# Nanobody edits against a Meloidogyne PAZ domain-containing protein

Target, a PAZ domain-containing protein from Meloidogyne (possibly a single domain of it): MVLLIDECAKILKCSTTSLRYQLIHPSNRDKILKQLKGKKLKTTYLDTNGFSKTLFFDDLSRQGANSILAYGRLSSPFNIIVAAHFYARHRIRLNHPYHLCVVEKHSHEDRYYPLELLELAEEEHLTGWMANIFIDKTTKT

Starting nanobody, numbered sequentially like the target: QVQLQESGGGLVQPGGSLRLSCAASGTPDSGIYMGWYRQAPGKERELVASIFFDDIINYAESVEGRFTISRDNVKNTLYLQMNSLKPEDTAMYYCRDEFSGSWGQGTQVTVSS

In silico complex, binder last:
Amino acid sequence: MVLLIDECAKILKCSTTSLRYQLIHPSNRDKILKQLKGKKLKTTYLDTNGFSKTLFFDDLSRQGANSILAYGRLSSPFNIIVAAHFYARHRIRLNHPYHLCVVEKHSHEDRYYPLELLELAEEEHLTGWMANIFIDKTTKT
Amino acid sequence: QVQLQESGGGLVQPGGSLRLSCAASGTPDSGIYMGWYRQAPGKERELVASIFFDDIINYAESVEGRFTISRDNVKNTLYLQMNSLKPEDTAMYYCRDEFSGSWGQGTQVTVSS
Repeated sequence: MVLLIDECAKILKCSTTSLRYQLIHPSNRDKILKQLKGKKLKTTYLDTNGFSKTLFFDDLSRQGANSILAYGRLSSPFNIIVAAHFYARHRIRLNHPYHLCVVEKHSHEDRYYPLELLELAEEEHLTGWMANIFIDKTTKT
Repeated sequence: QVQLQESGGGLVQPGGSLRLSCAASGTPDSGIYMGWYRQAPGKERELVASIFFDDIINYAESVEGRFTISRDNVKNTLYLQMNSLKPEDTAMYYCRDEFSGSWGQGTQVTVSS
């Protein structure tokens, strides 16, 4: 299991505790997108039916879960900040509400997922596992 | 049913201070996610400040540094401390429970010399 915040910290060569401050810089946001856009992700929480959701990393938000409205252009009262949405819907209180969110694009409604609630799906273990096997013998990558 | 009661408005001179209060009751979740809004004559109602639990606070740019939102978890009461008041802060101020969408009745703040 590779948490998305750990991968982001690795890409930016910082600690997870400093990731909040590194992610606010536009160049760091673009670096994350360059490496992770299109990757398959999985939620670390379950929906009401007991399933985690898979999604693709389509974009990264410009603001954190502390200020983004969960439903974009919809008027109040149903359109609350992402951090509050996750408390109301999933009873999850975010540890890192100031991190940017992954955007899952849909036709006319984007969805926002806090970084701390996502893990890389499938290929992160294969890549690392395969590299370790080959490096262990003779080849460097 | 969430019920909200504002108080603390009044008439004050420029540079003065007021503290607004909003008592929330009704459900276990009432008071967790609260906002202060204001509506001046001829303008749309705007968010002034919001608080989610005690750790996510947002302010409108026009009031940042002058207003402080806070809450008393024991009394389930939301506060807005308004310092360095300006005539452009004159408005009807409303509290809102953001989860339920419930509004208070409002309290008038008037800043004039």

All structures and binding effects described here were computed, and none was measured.

## CDR2 and CDR1 near target Y98, I80 and I81

Round 1 made the edit I57M in the binder's CDR2, where I57 only grazed target Y98. Predicted binding was much weaker, and no reliable binding pose emerged. So marginal a contact did not explain the loss, though the β-branched isoleucine may have helped shape the loop.

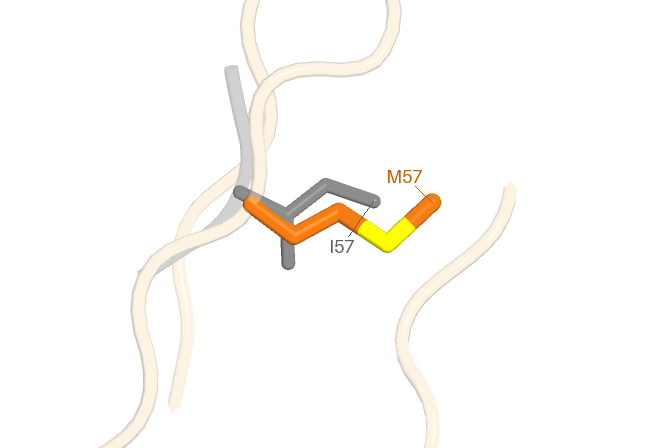
I57M overlaid on the earlier pose, with the old side chain gray and the new one orange; target residues, blue in the close-ups, are too distant to appear here. The close-ups each come from a single predicted structure, whose polar contacts are dashed; the description keeps to bonds found in a majority of the models.

Round 2 paired I32F with Y33I in CDR1. I32 had rested against target Y87, and Y33 against target I80, I81 and A84. The pair greatly weakened predicted binding and left the pose uncertain. Both replacements were hydrophobic, suggesting that shape mattered too, but their effects could not be separated.

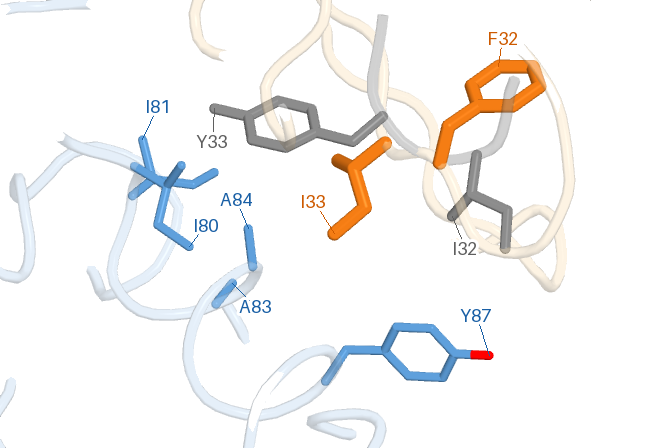
I32F and Y33I with target I80, I81, A83, A84 and Y87.

Round 3 tested Y33K alone, replacing the ring that covered target I80, I81 and A84. Predicted binding was again much weaker, with no dependable pose. A flexible, charged lysine was probably a poor substitute for a broad aromatic face on this nonpolar patch.

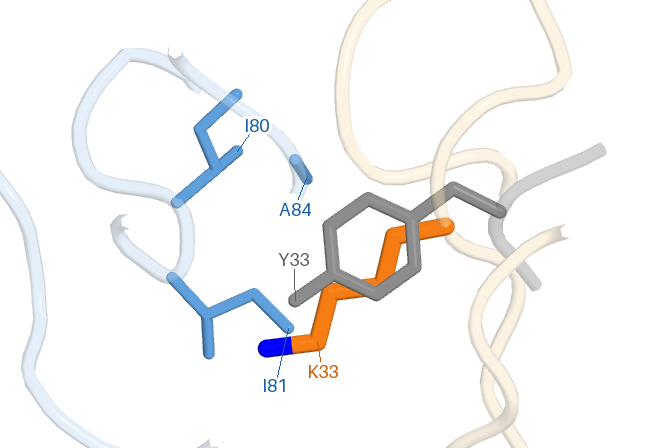
Y33K overlaid on the earlier pose, with target I80, I81 and A84.

## CDR2 and its neighbors around target Y87 and R93

Round 4 combined P28S in CDR1 with D55Y in CDR2. P28 had no persistent target contact, while the backbone of D55 hydrogen-bonded to target Y98. Predicted binding was stronger, and this design became the running best. Y55 kept the backbone bond, lay against target R93 and P97, and hydrogen-bonded to the backbone of target L94. Binder I56 also reached target I81. Since S28 stayed clear of the target, the tyrosine was the likelier contributor, although it was not tested alone.

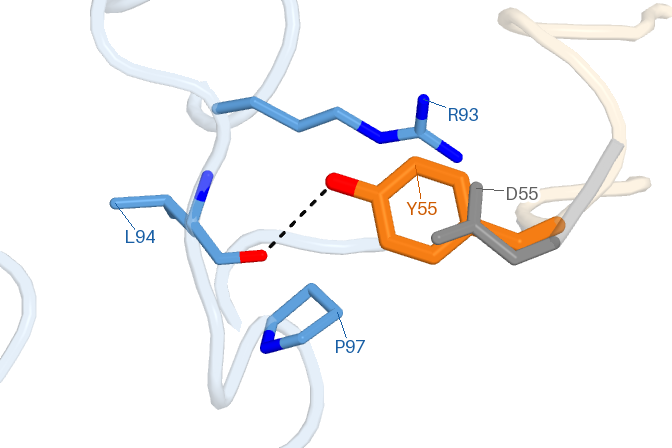
D55Y with target R93, L94 and P97.

Round 5 introduced Y33T in CDR1 with F52L and D54G in CDR2. In the running best, Y33 covered its nonpolar patch and hydrogen-bonded to the backbone of target I81. F52 sat against target A83, A84 and Y87, and D54 formed a salt bridge with target R93. The variant was predicted to bind much more weakly and could not be placed reliably. Losing both aromatic rings plausibly left the target's helix poorly covered, but no single edit could be blamed.

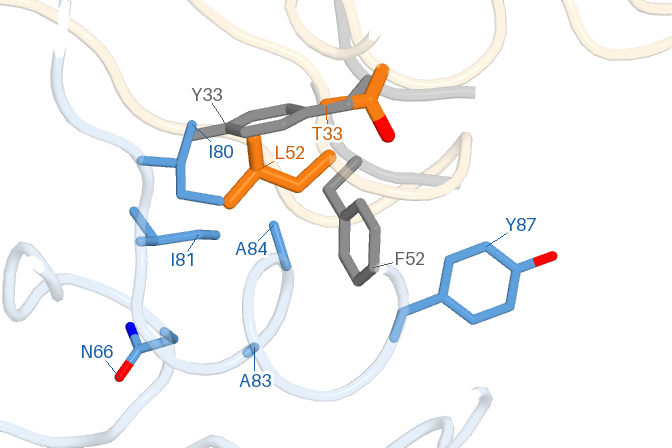
F52L and Y33T overlaid on the earlier pose, with target N66, I80, I81, A83, A84 and Y87.

Round 6 brought together Y55K and I56P in CDR2 and F99Y in CDR3. Y55 had engaged target R93, L94, P97 and Y98; I56 had touched target N66, I81 and P97; and F99 had met target A84, Y87 and A88. Predicted binding became much weaker. K55 merely brushed target P97 and Y98, and P56 made only a backbone hydrogen bond to Y98. Y99 touched target I80, A84 and A88 and hydrogen-bonded to the A84 backbone, but left Y87.

Elsewhere, binder I57 reached target N66 and binder R96 bonded to target S76, while binder Y33 lost its hydrogen bond and binder Y37 lost contact with target P77. The new bonds apparently did not offset the lost packing, and a lysine near target R93 may have added repulsion.

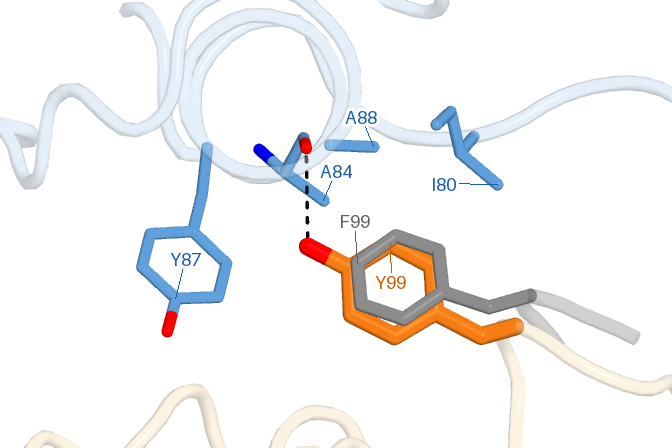
F99Y with target I80, A84, Y87 and A88.

In round 7 the sole edit was F53D, at a CDR2 ring that lay against target Y87 and R93. Predicted binding was weaker. D53 formed a salt bridge with R93, but the Y87 contact disappeared, and binder D54 and Y55 both lost their contacts with R93. The new charge seemed to take over an existing pairing at the cost of aromatic packing.

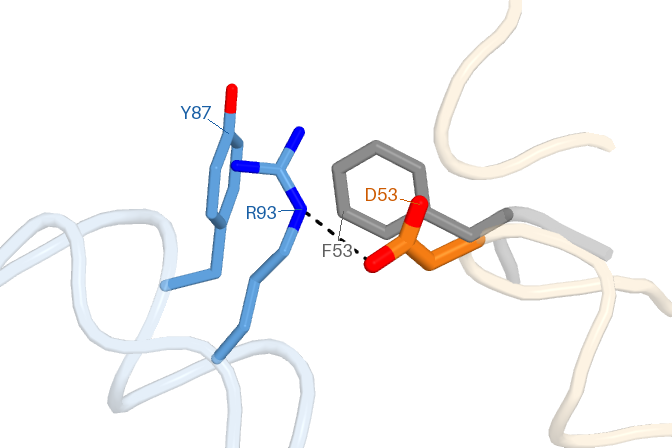
F53D with target Y87 and R93.

Round 8 applied F53W and Y55N. Both original rings had touched target R93, with F53 also meeting target Y87 and Y55 reaching target L94, P97 and Y98. The result was much weaker predicted binding and no trustworthy pose. Tryptophan may have been too bulky, or asparagine too small to replace the tyrosine's packing.

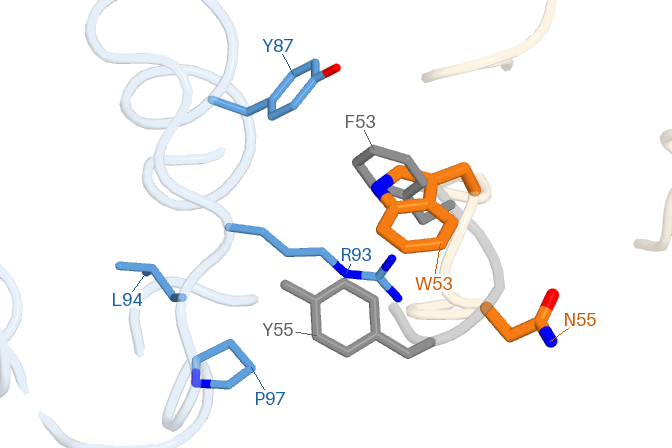
F53W and Y55N overlaid on the earlier pose, with target Y87, R93, L94 and P97.

Round 9 combined F52G and F99V. The two phenylalanines had shared target A84 and Y87, with F52 extending to target A83 and F99 to target A88. Predicted binding was far weaker, and the pose was unresolved. Alanines offer a low, nonpolar surface, which glycine and the short valine probably could not cover.

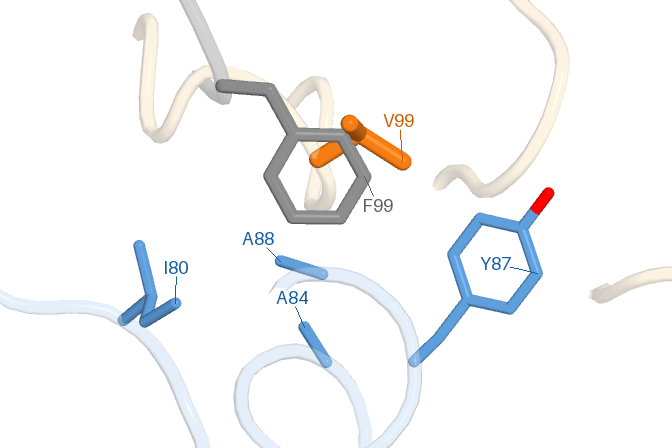
F99V with target I80, A84, Y87 and A88.

Round 10 made the edits D29Y in CDR1 and F53H and I56G in CDR2. D29 had formed a salt bridge with target R91, F53 had contacted target Y87 and R93, and I56 had met target N66, I81 and P97. Together they made predicted binding much weaker, without a credible pose. Reduced hydrophobic contact in CDR2 and the flexibility of glycine were possible causes, though neither was isolated.

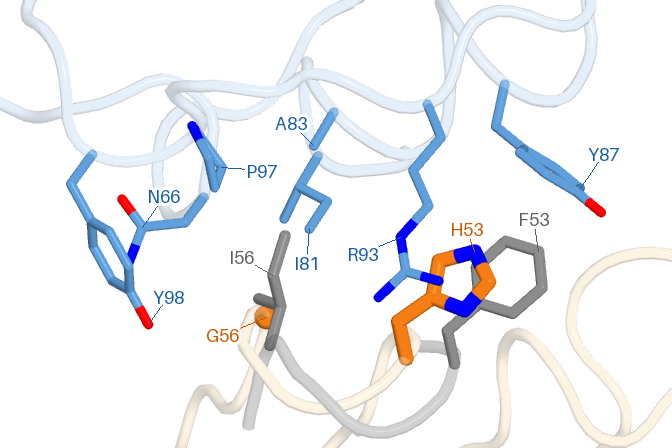
I56G and F53H with target N66, I81, A83, Y87, R93, P97 and Y98.

Round 11 tried F52E and F99S, at the rings covering target A83, A84, Y87 and A88. This variant also showed much weaker predicted binding and no settled pose. A carboxylate and a small hydroxyl group would both be poorly matched to this nonpolar helix face.

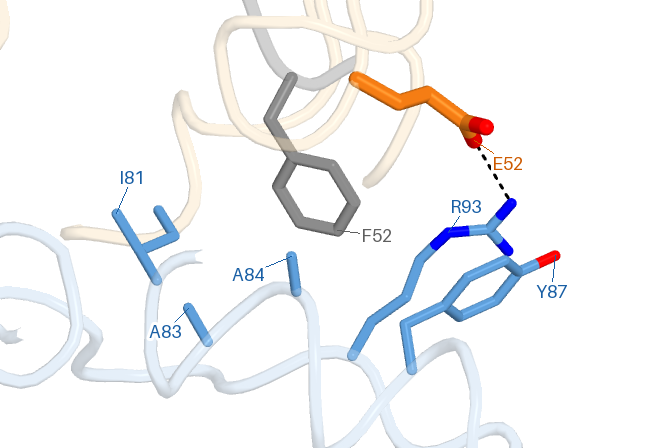
F52E with target I81, A83, A84, Y87 and R93.

Round 12 combined D54G, Y55E and F99L. D54 had paired with target R93, Y55 had spanned target R93, L94, P97 and Y98, and F99 had touched target A84, Y87 and A88. Predicted binding was stronger, so all three edits entered the running best. G54 made no lasting contact, E55 took over the R93 salt bridge, and L99 retained contact with Y87. Target I81 now met binder F52 instead of binder I56.

The contacts alone did not explain the gain, since several were lost. Glycine may have eased the CDR2 turn while the longer glutamate supplied the charge. The result also suggested that D54G had not been the main problem in round 5.

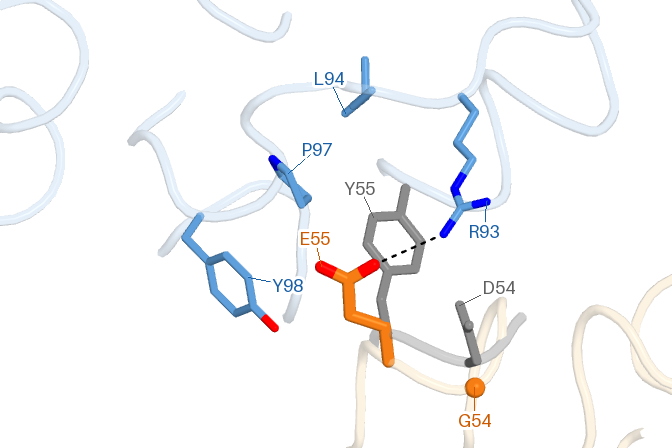
Y55E and D54G with target R93, L94, P97 and Y98.

Round 13 changed CDR2 with F53P, I56L and N58D. F53 had lain against target Y87 and R93, I56 against target N66 and P97, and N58 had hydrogen-bonded to the N66 backbone. Predicted binding was much weaker than for the running best. The binder adopted a different pose, in which P53 touched target R93 and L56 met target N95 and P97, with a backbone bond to target Y98. D58 lay against Y98 and formed a salt bridge with target R20. These contacts apparently could not replace the ones these positions had made at Y87 and N66.

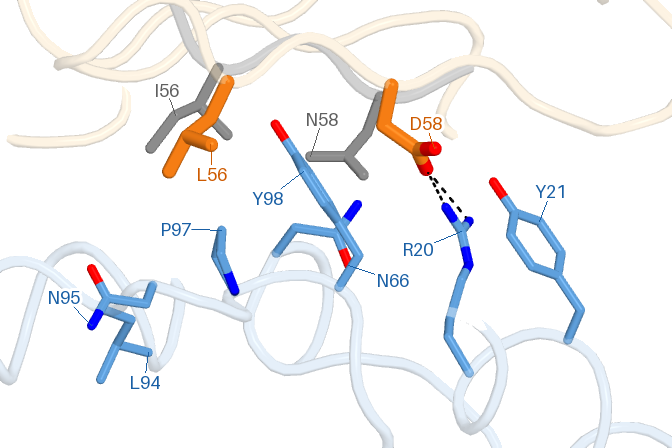
I56L and N58D, with the old binder overlaid on the new pose, beside target R20, Y21, N66, L94, N95, P97 and Y98.

## CDR1 and CDR3 near target R91 and P77

Round 14 paired D29H in CDR1 with R96D in CDR3. D29 had paired with target R91, while R96 lay against target P77 and hydrogen-bonded to its backbone. Predicted binding was far weaker, and no convincing pose was found. Aspartate lacks arginine's reach and cannot donate a side-chain hydrogen bond to a backbone carbonyl, which made R96D a plausible but unproven cause.

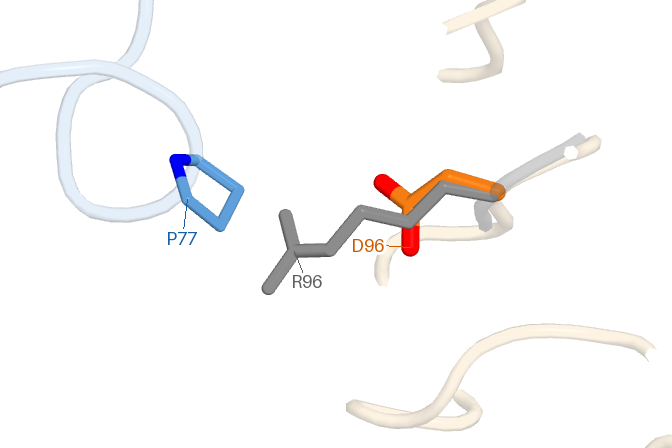
R96D overlaid on the earlier pose, with target P77.

Round 15 tested E98I alone, at a CDR3 position with no consistent target contact. Predicted binding was stronger, and the edit joined the running best. Binder I98 only skimmed target I80, so direct packing explained little. Removing a charge beside a nonpolar patch, or steadying the loop, may have helped.

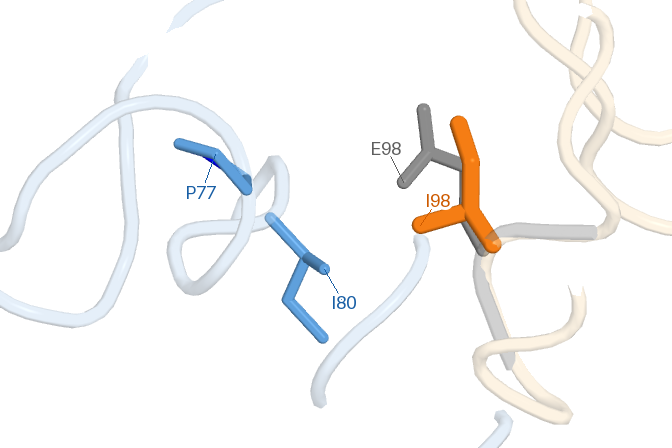
E98I with target P77 and I80.

Round 16 tested D29F, replacing the CDR1 aspartate that paired with target R91. Predicted binding was essentially unchanged, and the running best kept D29. F29 made no stable target contact. The salt bridge therefore seemed dispensable, pointing to the accompanying edits as the likelier causes of the losses in rounds 10 and 14.

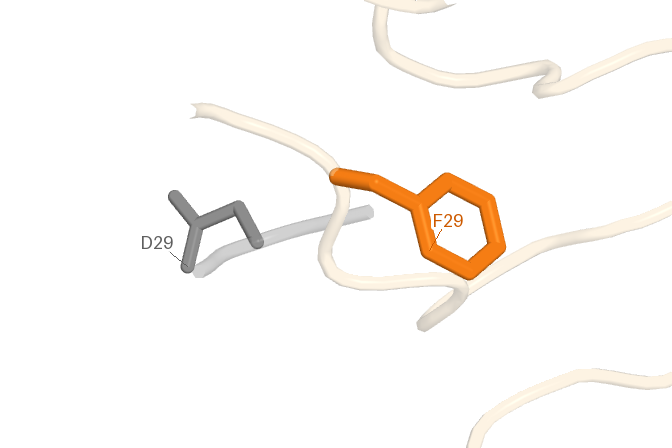
D29F with the old binder overlaid on the new pose and no target residue near enough to be drawn.

## The complete interface

The best design overall came from round 15 and differed from the start by P28S, D54G, D55E, E98I and F99L. Its predicted binding was much stronger than that of the starting nanobody, and its interface was modelled with confidence.

Final nanobody: QVQLQESGGGLVQPGGSLRLSCAASGTSDSGIYMGWYRQAPGKERELVASIFFGEIINYAESVEGRFTISRDNVKNTLYLQMNSLKPEDTAMYYCRDILSGSWGQGTQVTVSS

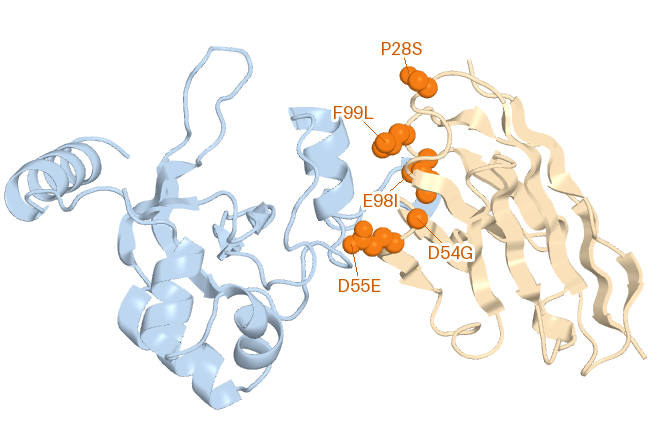
The final complex, with the target pale blue, the binder pale orange and the side chains that differ from the start as orange spheres.

## What this target wants from a binder

The predictions favored nonpolar coverage of target I80, I81, A83, A84 and Y87, supplied by binder I32, Y33, F52, F53 and L99. Single edits supported keeping the rings at binder positions 33 and 53, where charged replacements weakened predicted binding. Evidence for F52 came only from combined edits. Leucine or phenylalanine served at position 99, while every variant with a small residue there fared poorly.

Around that core, the favored design paired binder E55 with target R93 and had glycine at position 54; tyrosine at 55 had also been part of a gain. Binder I56 met target N66 and P97, and binder N58 bonded to the N66 backbone. Target P77 was held by a hydrogen bond from binder R96 and by framework Y37 and W103, while the framework L47 backbone bonded to target S76.

The predictions preferred isoleucine to methionine at binder position 57 and to glutamate at 98, although neither position made much contact. They gave little weight to the salt bridge between binder D29 and target R91. Above all, they argued against placing charge on the nonpolar patch or giving up the F53 ring to gain a salt bridge.